The target is a lipoyl-binding domain-containing protein from Archaeoglobales.

Target sequence: MKGFKIAIDDEEFDVFVEKLDDNVYKVQINDKTAVVSIRDDIIEFKDSEAIVVREEKARSVEVKKDVGRREIKSMLPGTVMKILVKEGDKVNAGNTVLILEAMKMENEITSPFDGIVKEIRVKSGDRVDTGDVLVVIE

Starting minibinder: PLKNLLELFAEAMRRGGGSPREMINEFYRLAMEEAEREAREEGEPEESEEELMMEVIAATAVFAVVLRLGLRPKNVTFEPQ

All structures and outcomes here come from a structural model, and are plausible but untested predictions.

The first variant was Asn25→Lys/Ala61→Lys. Binder Asn25 had rested on target Ile42 and hydrogen-bonded to the Ile43 backbone, while Ala61 sat against target Ile29 and Phe45. Predicted binding was sharply reduced, and the starting design remained the reference. The model could not place the binder reliably. Burying a long, charged side chain at 61 was a likely cause, though neither swap was tested alone.

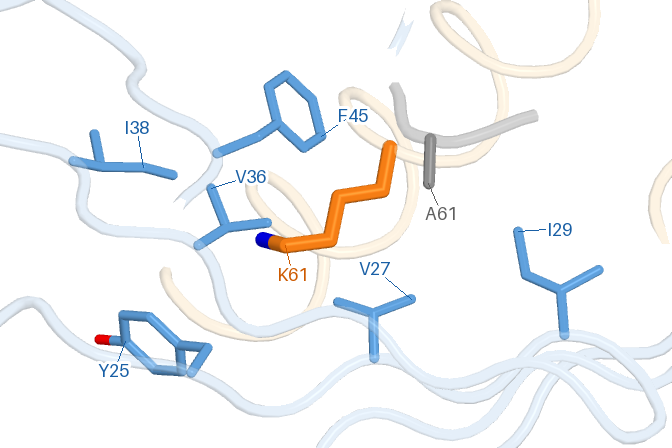
Ala61→Lys near target Ile29 and Phe45, with the old side chain gray, the new one orange and target residues blue. Dashes in these pictures mark polar contacts in a single prediction; the description keeps to bonds found in a majority of the models.

Asn25→Gln/Tyr28→Phe altered helix 2, where Asn25 met target Ile42 and Ile43, and Tyr28 lay against Ile38, Asp41 and Ile43. Predicted binding was unchanged. Gln kept the backbone hydrogen bond and Phe the same neighbors, suggesting that the tyrosine hydroxyl was dispensable.

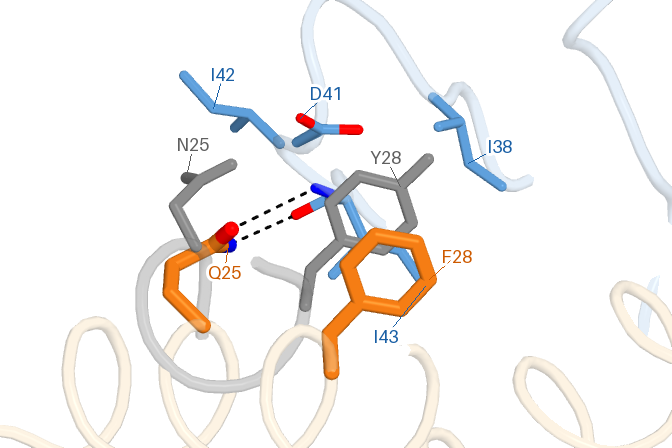
Tyr28→Phe/Asn25→Gln with target Ile38, Asp41, Ile42 and Ile43.

In Pro20→Lys/Glu51→Leu/Gly70→Ala/Arg72→Tyr, binder Pro20 had touched target Val53, Glu51 had grazed Lys2, and loop residues Gly70 and Arg72 had made little or no contact. The variant ranked level with the reference. Leu51 leaned on Lys2, and Tyr72 reached target Lys73, Ser74, Met75 and Thr130. However, the binder shifted and lost packing on Phe4, Ile8 and Phe45, perhaps cancelling the gains.

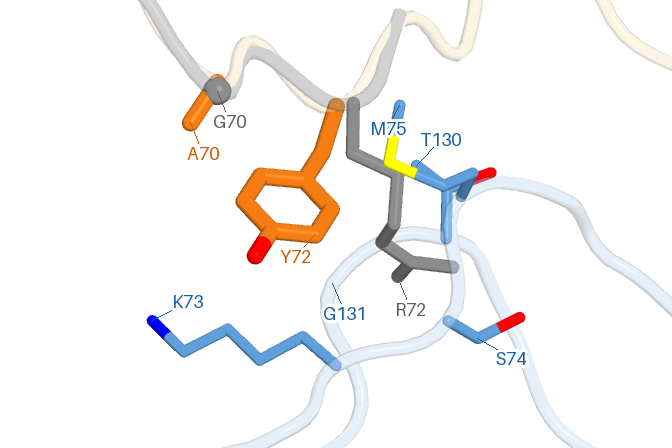
Arg72→Tyr/Gly70→Ala near target Lys73, Ser74, Met75 and Thr130, with the old binder overlaid on the new pose.

Ser19→Asn/Met23→Leu/Ile57→Asn/Ala61→Leu combined two positions largely clear of the target with two in helix 3. There, Ile57 had nestled among target Val17, Tyr25 and Ile38, and Ala61 against Ile29 and Phe45. This was expected to be a much weaker binder, with no dependable docking arrangement. Asn57 probably put a polar group in a hydrophobic patch, and Leu61 may have been too bulky.

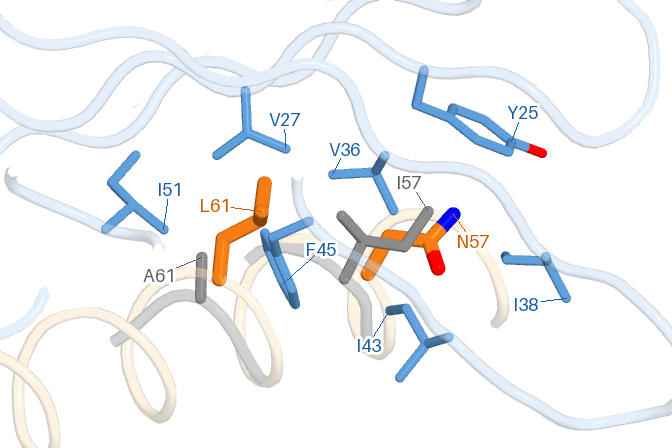
Ala61→Leu/Ile57→Asn near target Tyr25, Ile38 and Phe45, with the variant overlaid on the earlier pose.

Before Glu51→Ala/Arg68→Lys, binder Glu51 only brushed target Lys2, while Arg68 touched Ala50 and hydrogen-bonded to the Glu49 backbone. The swaps left predicted binding as it was. Lys68 kept the hydrogen bond, and the lost Ala50 contact seemed to matter little.

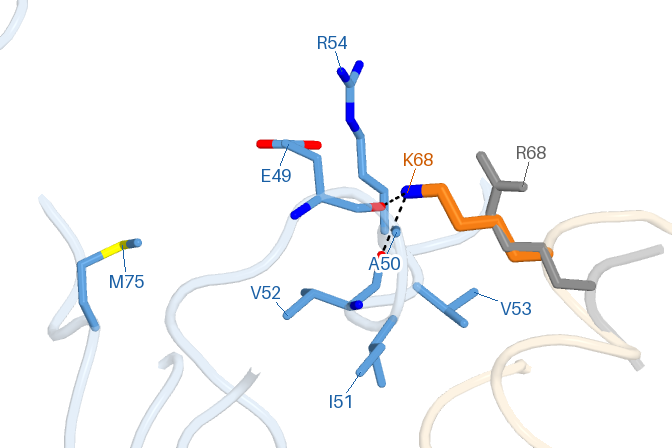
Arg68→Lys near target Glu49, Ala50 and Ile51.

Next came Glu51→Trp/Ala61→Val/Leu71→Asp/Val76→Phe. Binder Glu51 and Leu71 had skimmed target Lys2 and Ile8, respectively; Ala61 had faced Ile29 and Phe45, and Val76 had rested on Ile8. The combination ranked worse. Trp51, Val61 and Phe76 all reached additional target residues, but binder Ile57 lost Val17, Thr60 lost Phe45, and Arg68 lost its hydrogen bond. The extra bulk, possibly at 61, may have kept helix 3 from seating closely.

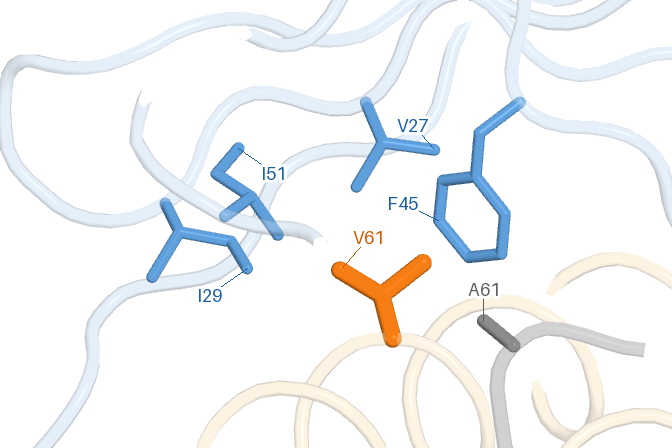
Ala61→Val with target Val27, Ile29, Phe45 and Ile51.

Phe9→Tyr/Glu51→Asp/Met54→Tyr/Ala61→Gly replaced binder residues that touched, in order, target Ile8, Lys2 (faintly), the Phe4/Val17/Tyr25 patch, and Ile29 with Phe45. Predicted binding held steady. Asp51 formed a salt bridge with Lys2 and Tyr54 extended to Lys2 and Lys19, while Tyr9 and Gly61 made only glancing contact. Position 61 appeared to tolerate shrinking better than growing.

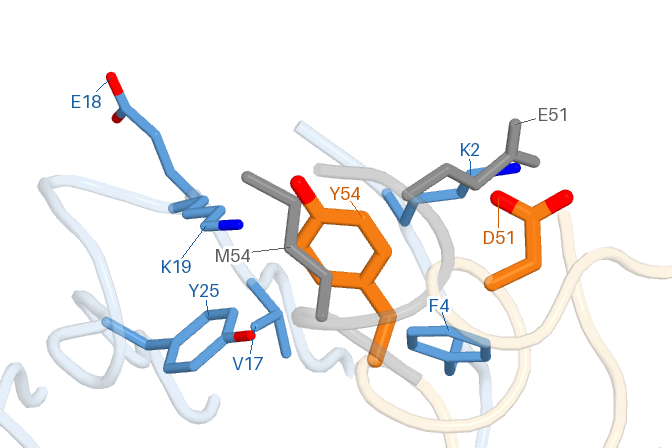
Met54→Tyr/Glu51→Asp near target Lys2, Phe4, Val17, Lys19 and Tyr25.

Pro20→Tyr/Ala58→Val changed the binder's contact with target Val53 and a helix 3 alanine lying on Phe4 and Val15. It was predicted to destabilize the complex severely, and no trustworthy pose emerged. Since position 20 had accepted lysine, crowding by the branched Val58 seemed the likelier cause, although Tyr20 could not be excluded.

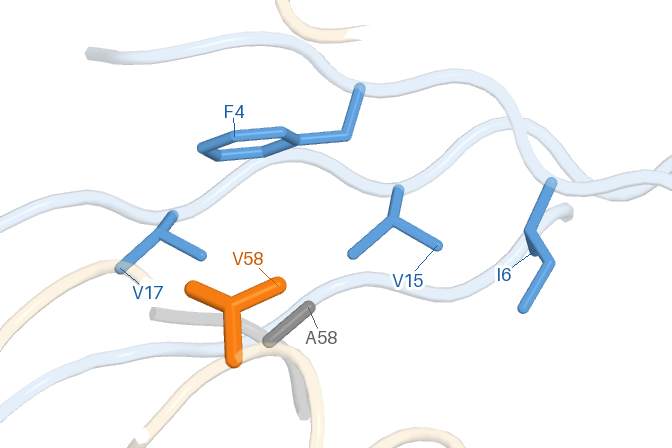
Ala58→Val with target Phe4, Ile6, Val15 and Val17.

Ala64→Arg/Phe78→Met involved a helix 3 alanine just within reach of target Ile51 and Val53, and a residue of the binder's strand that covered Phe4 and Ile6. Predicted binding improved, and this variant became the reference. Arg64 lay on target Phe45 and formed a salt bridge with Asp47, while Met78 kept its predecessor's partners. The binder shifted, gaining contacts with target Asp14, Lys19 and Val27 and giving up some others. Arginine plausibly suited the site by offering both a long nonpolar stem and a positive tip, but its share of the gain was not isolated.

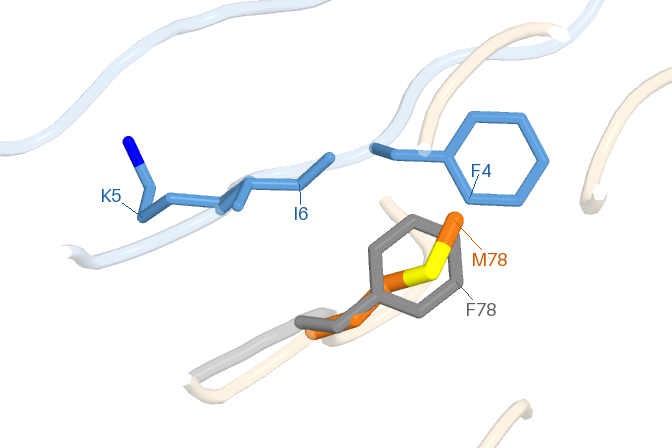
Phe78→Met with target Phe4, Lys5 and Ile6, with the old binder overlaid on the new pose.

Arg14→Lys/Asn25→Gln/Tyr28→Phe/Glu55→Met was built on that reference. Binder Arg14 had no lasting target contact, Asn25 and Tyr28 lay along the target stretch from Ile38 to Ile43, and Glu55 rested on Phe4. The ranking did not move appreciably. The replacements kept essentially the same partners, again suggesting that an amide at 25 and an aromatic ring at 28 sufficed.

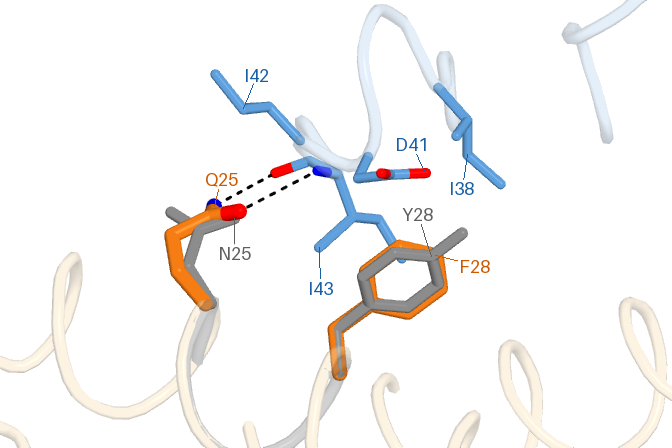
Tyr28→Phe/Asn25→Gln with target Ile38, Asp41, Ile42 and Ile43, with the old binder overlaid on the new pose.

Ala58→Lys/Val62→Ala acted on helix 3, where Ala58 met target Phe4 and Val15, and Val62 met Ile6 and Ile8. The result ranked far worse, and the model found no convincing complex. Lysine probably did not fit the tight, nonpolar space at 58, consistent with the Val58 variant, and Ala62 may also have left a gap.

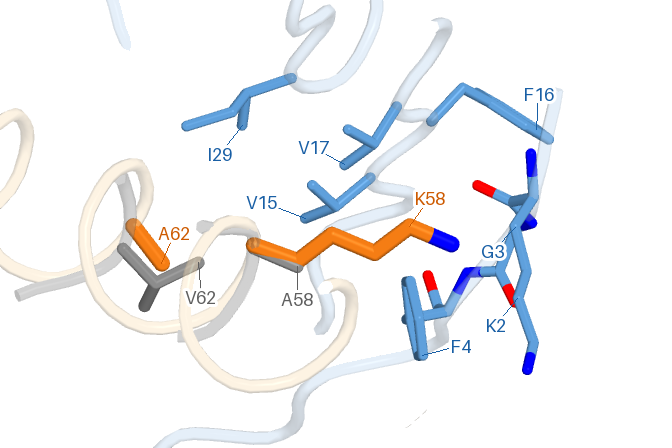
Ala58→Lys/Val62→Ala near target Phe4, Val15 and Val17, with the variant overlaid on the earlier pose.

For Pro20→Glu/Met54→Ile/Glu79→Arg/Pro80→Glu, binder Pro20 was by then clear of the target, and Met54 touched Val17, Lys19 and Tyr25. Glu79 paired with the target Lys5 backbone, and Pro80 grazed Gly3 and Phe4. No change in binding was predicted. In a shifted pose, Ile54 traded Lys19 for Lys2 and Phe4, Arg79 retained the backbone pairing, and Glu80 formed a salt bridge with Lys2. That bridge may have been too exposed to add much.

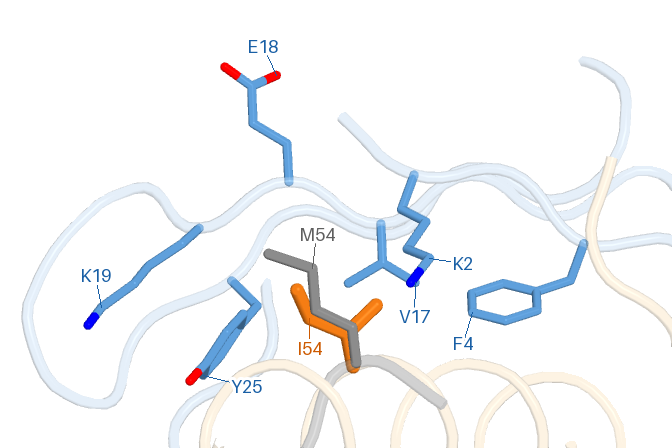
Met54→Ile near target Lys2, Phe4, Val17, Lys19 and Tyr25.

Arg29→Pro/Arg68→Lys removed binder arginines that only skirted the target, at Asp41 and around Ile51, respectively. The variant ranked alongside the reference. Pro29 still brushed Asp41, and Lys68 made no persistent contact. Proline usually strains a helix, and the contacts did not explain why it was tolerated.

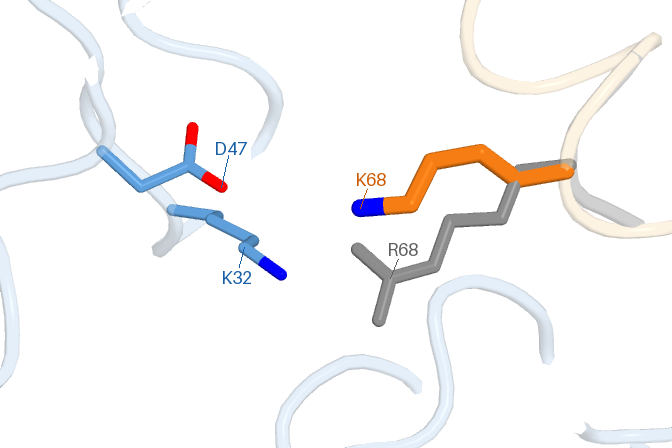
Arg68→Lys near target Lys32 and Asp47, with the old binder overlaid on the new pose.

With Met53→Gln/Pro80→Ala, the outgoing methionine had lain on target Tyr25 and Ile38, and the proline had lightly touched Gly3 and Phe4. Predicted stability stayed about the same. Gln53 preserved the packing and hydrogen-bonded to Tyr25, and Ala80 settled on Phe4, but contacts with target Val27 and Asp14 disappeared. The tyrosine partner probably made a polar residue acceptable at 53.

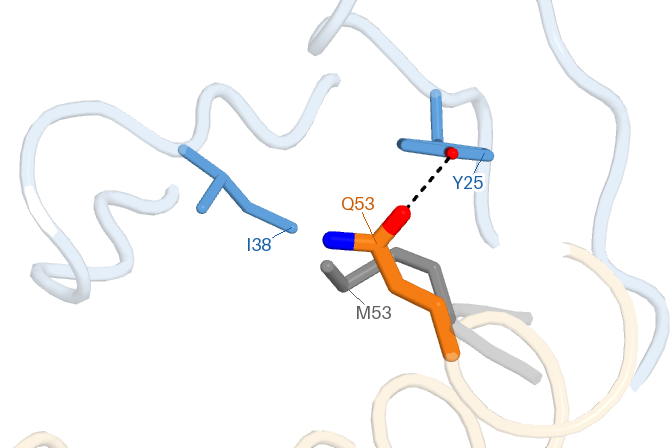
Met53→Gln with target Tyr25 and Ile38.

Glu22→Leu/Glu26→Val/Glu51→Asp/Asn75→Ser changed two helix 2 glutamates that did not engage the target, a third glutamate that grazed target Lys2, and a loop asparagine whose backbone bonded to Asp9. Expected to be a stronger binder, it became the new reference. As the pose shifted, Leu22 packed against target Met75, Leu76 and Asn107, with Val26 at the fringe of Leu76 and Met103. Asp51 rested on Lys2, and Ser75 added a side-chain hydrogen bond to Asp9. The new hydrophobic patch and that bond were plausible contributors, though their effects could not be separated.

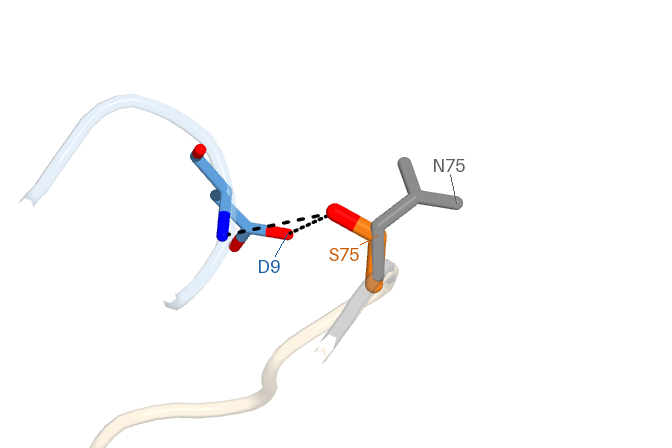
Asn75→Ser with target Asp9, with the old binder overlaid on the new pose.

Arg64→Gln/Thr77→Ser replaced the binder arginine that engaged target Phe45 and Asp47, and a threonine paired with the Ala7 backbone. Predicted binding was reduced, so the reference stood. Ser77 kept the pairing and Gln64 packed on Phe45 and Ile51, but the Asp47 salt bridge was gone. The binder also shifted, breaking a bridge between its Arg21 and target Glu44. This supported, without proving, the value of a positive charge at 64.

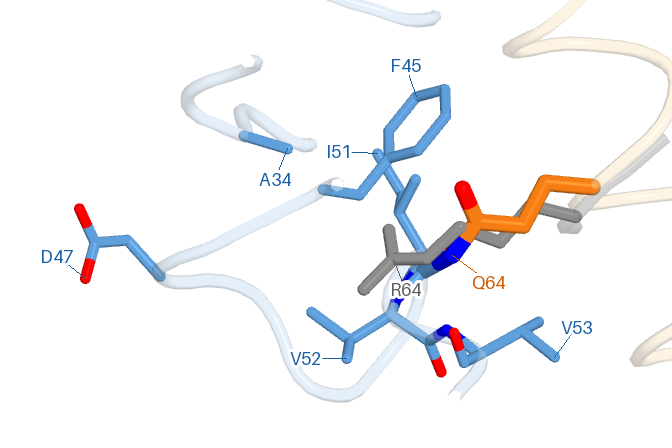
Arg64→Gln near target Phe45, Asp47 and Ile51.

The best design carried Glu22→Leu/Glu26→Val/Glu51→Asp/Ala64→Arg/Asn75→Ser/Phe78→Met. It ranked better than the start, and its interface was modelled with confidence.

Final sequence: PLKNLLELFAEAMRRGGGSPRLMINVFYRLAMEEAEREAREEGEPEESEEDLMMEVIAATAVFRVVLRLGLRPKSVTMEPQ

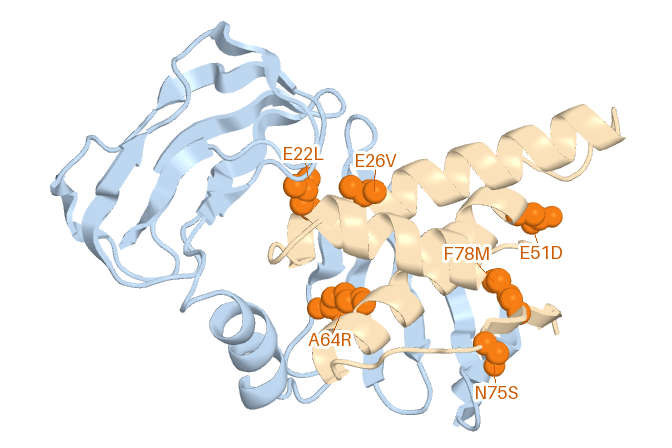
The whole final complex, with the target pale blue, the binder pale orange and side chains that differ from the start as orange spheres.

Overall, the predictions favored a binder whose helix 3 lay close against the target's hydrophobic sheet, with alanine at 58, alanine or glycine at 61, and nonpolar Ile57 and Val62 alongside. Every variant that enlarged 58 or 61 ranked worse, always in company with other swaps, so bulk or charge there looked like the main thing to avoid. The binder's C-terminal segment paired with the target backbone from Gly3 to Asp9, with Met or Phe at 78 covering Phe4 and Ile6. Helix 2 was well served by an amide at 25 and an aromatic ring at 28.

The favored additions lay around this core: arginine at 64 for target Phe45 and Asp47, leucine at 22 for Met75 and Leu76, and serine at 75 for Asp9. Binder positions 51, 53, 54, 68 and 80 accepted different side chains, and extra contacts there did not reliably improve predicted binding.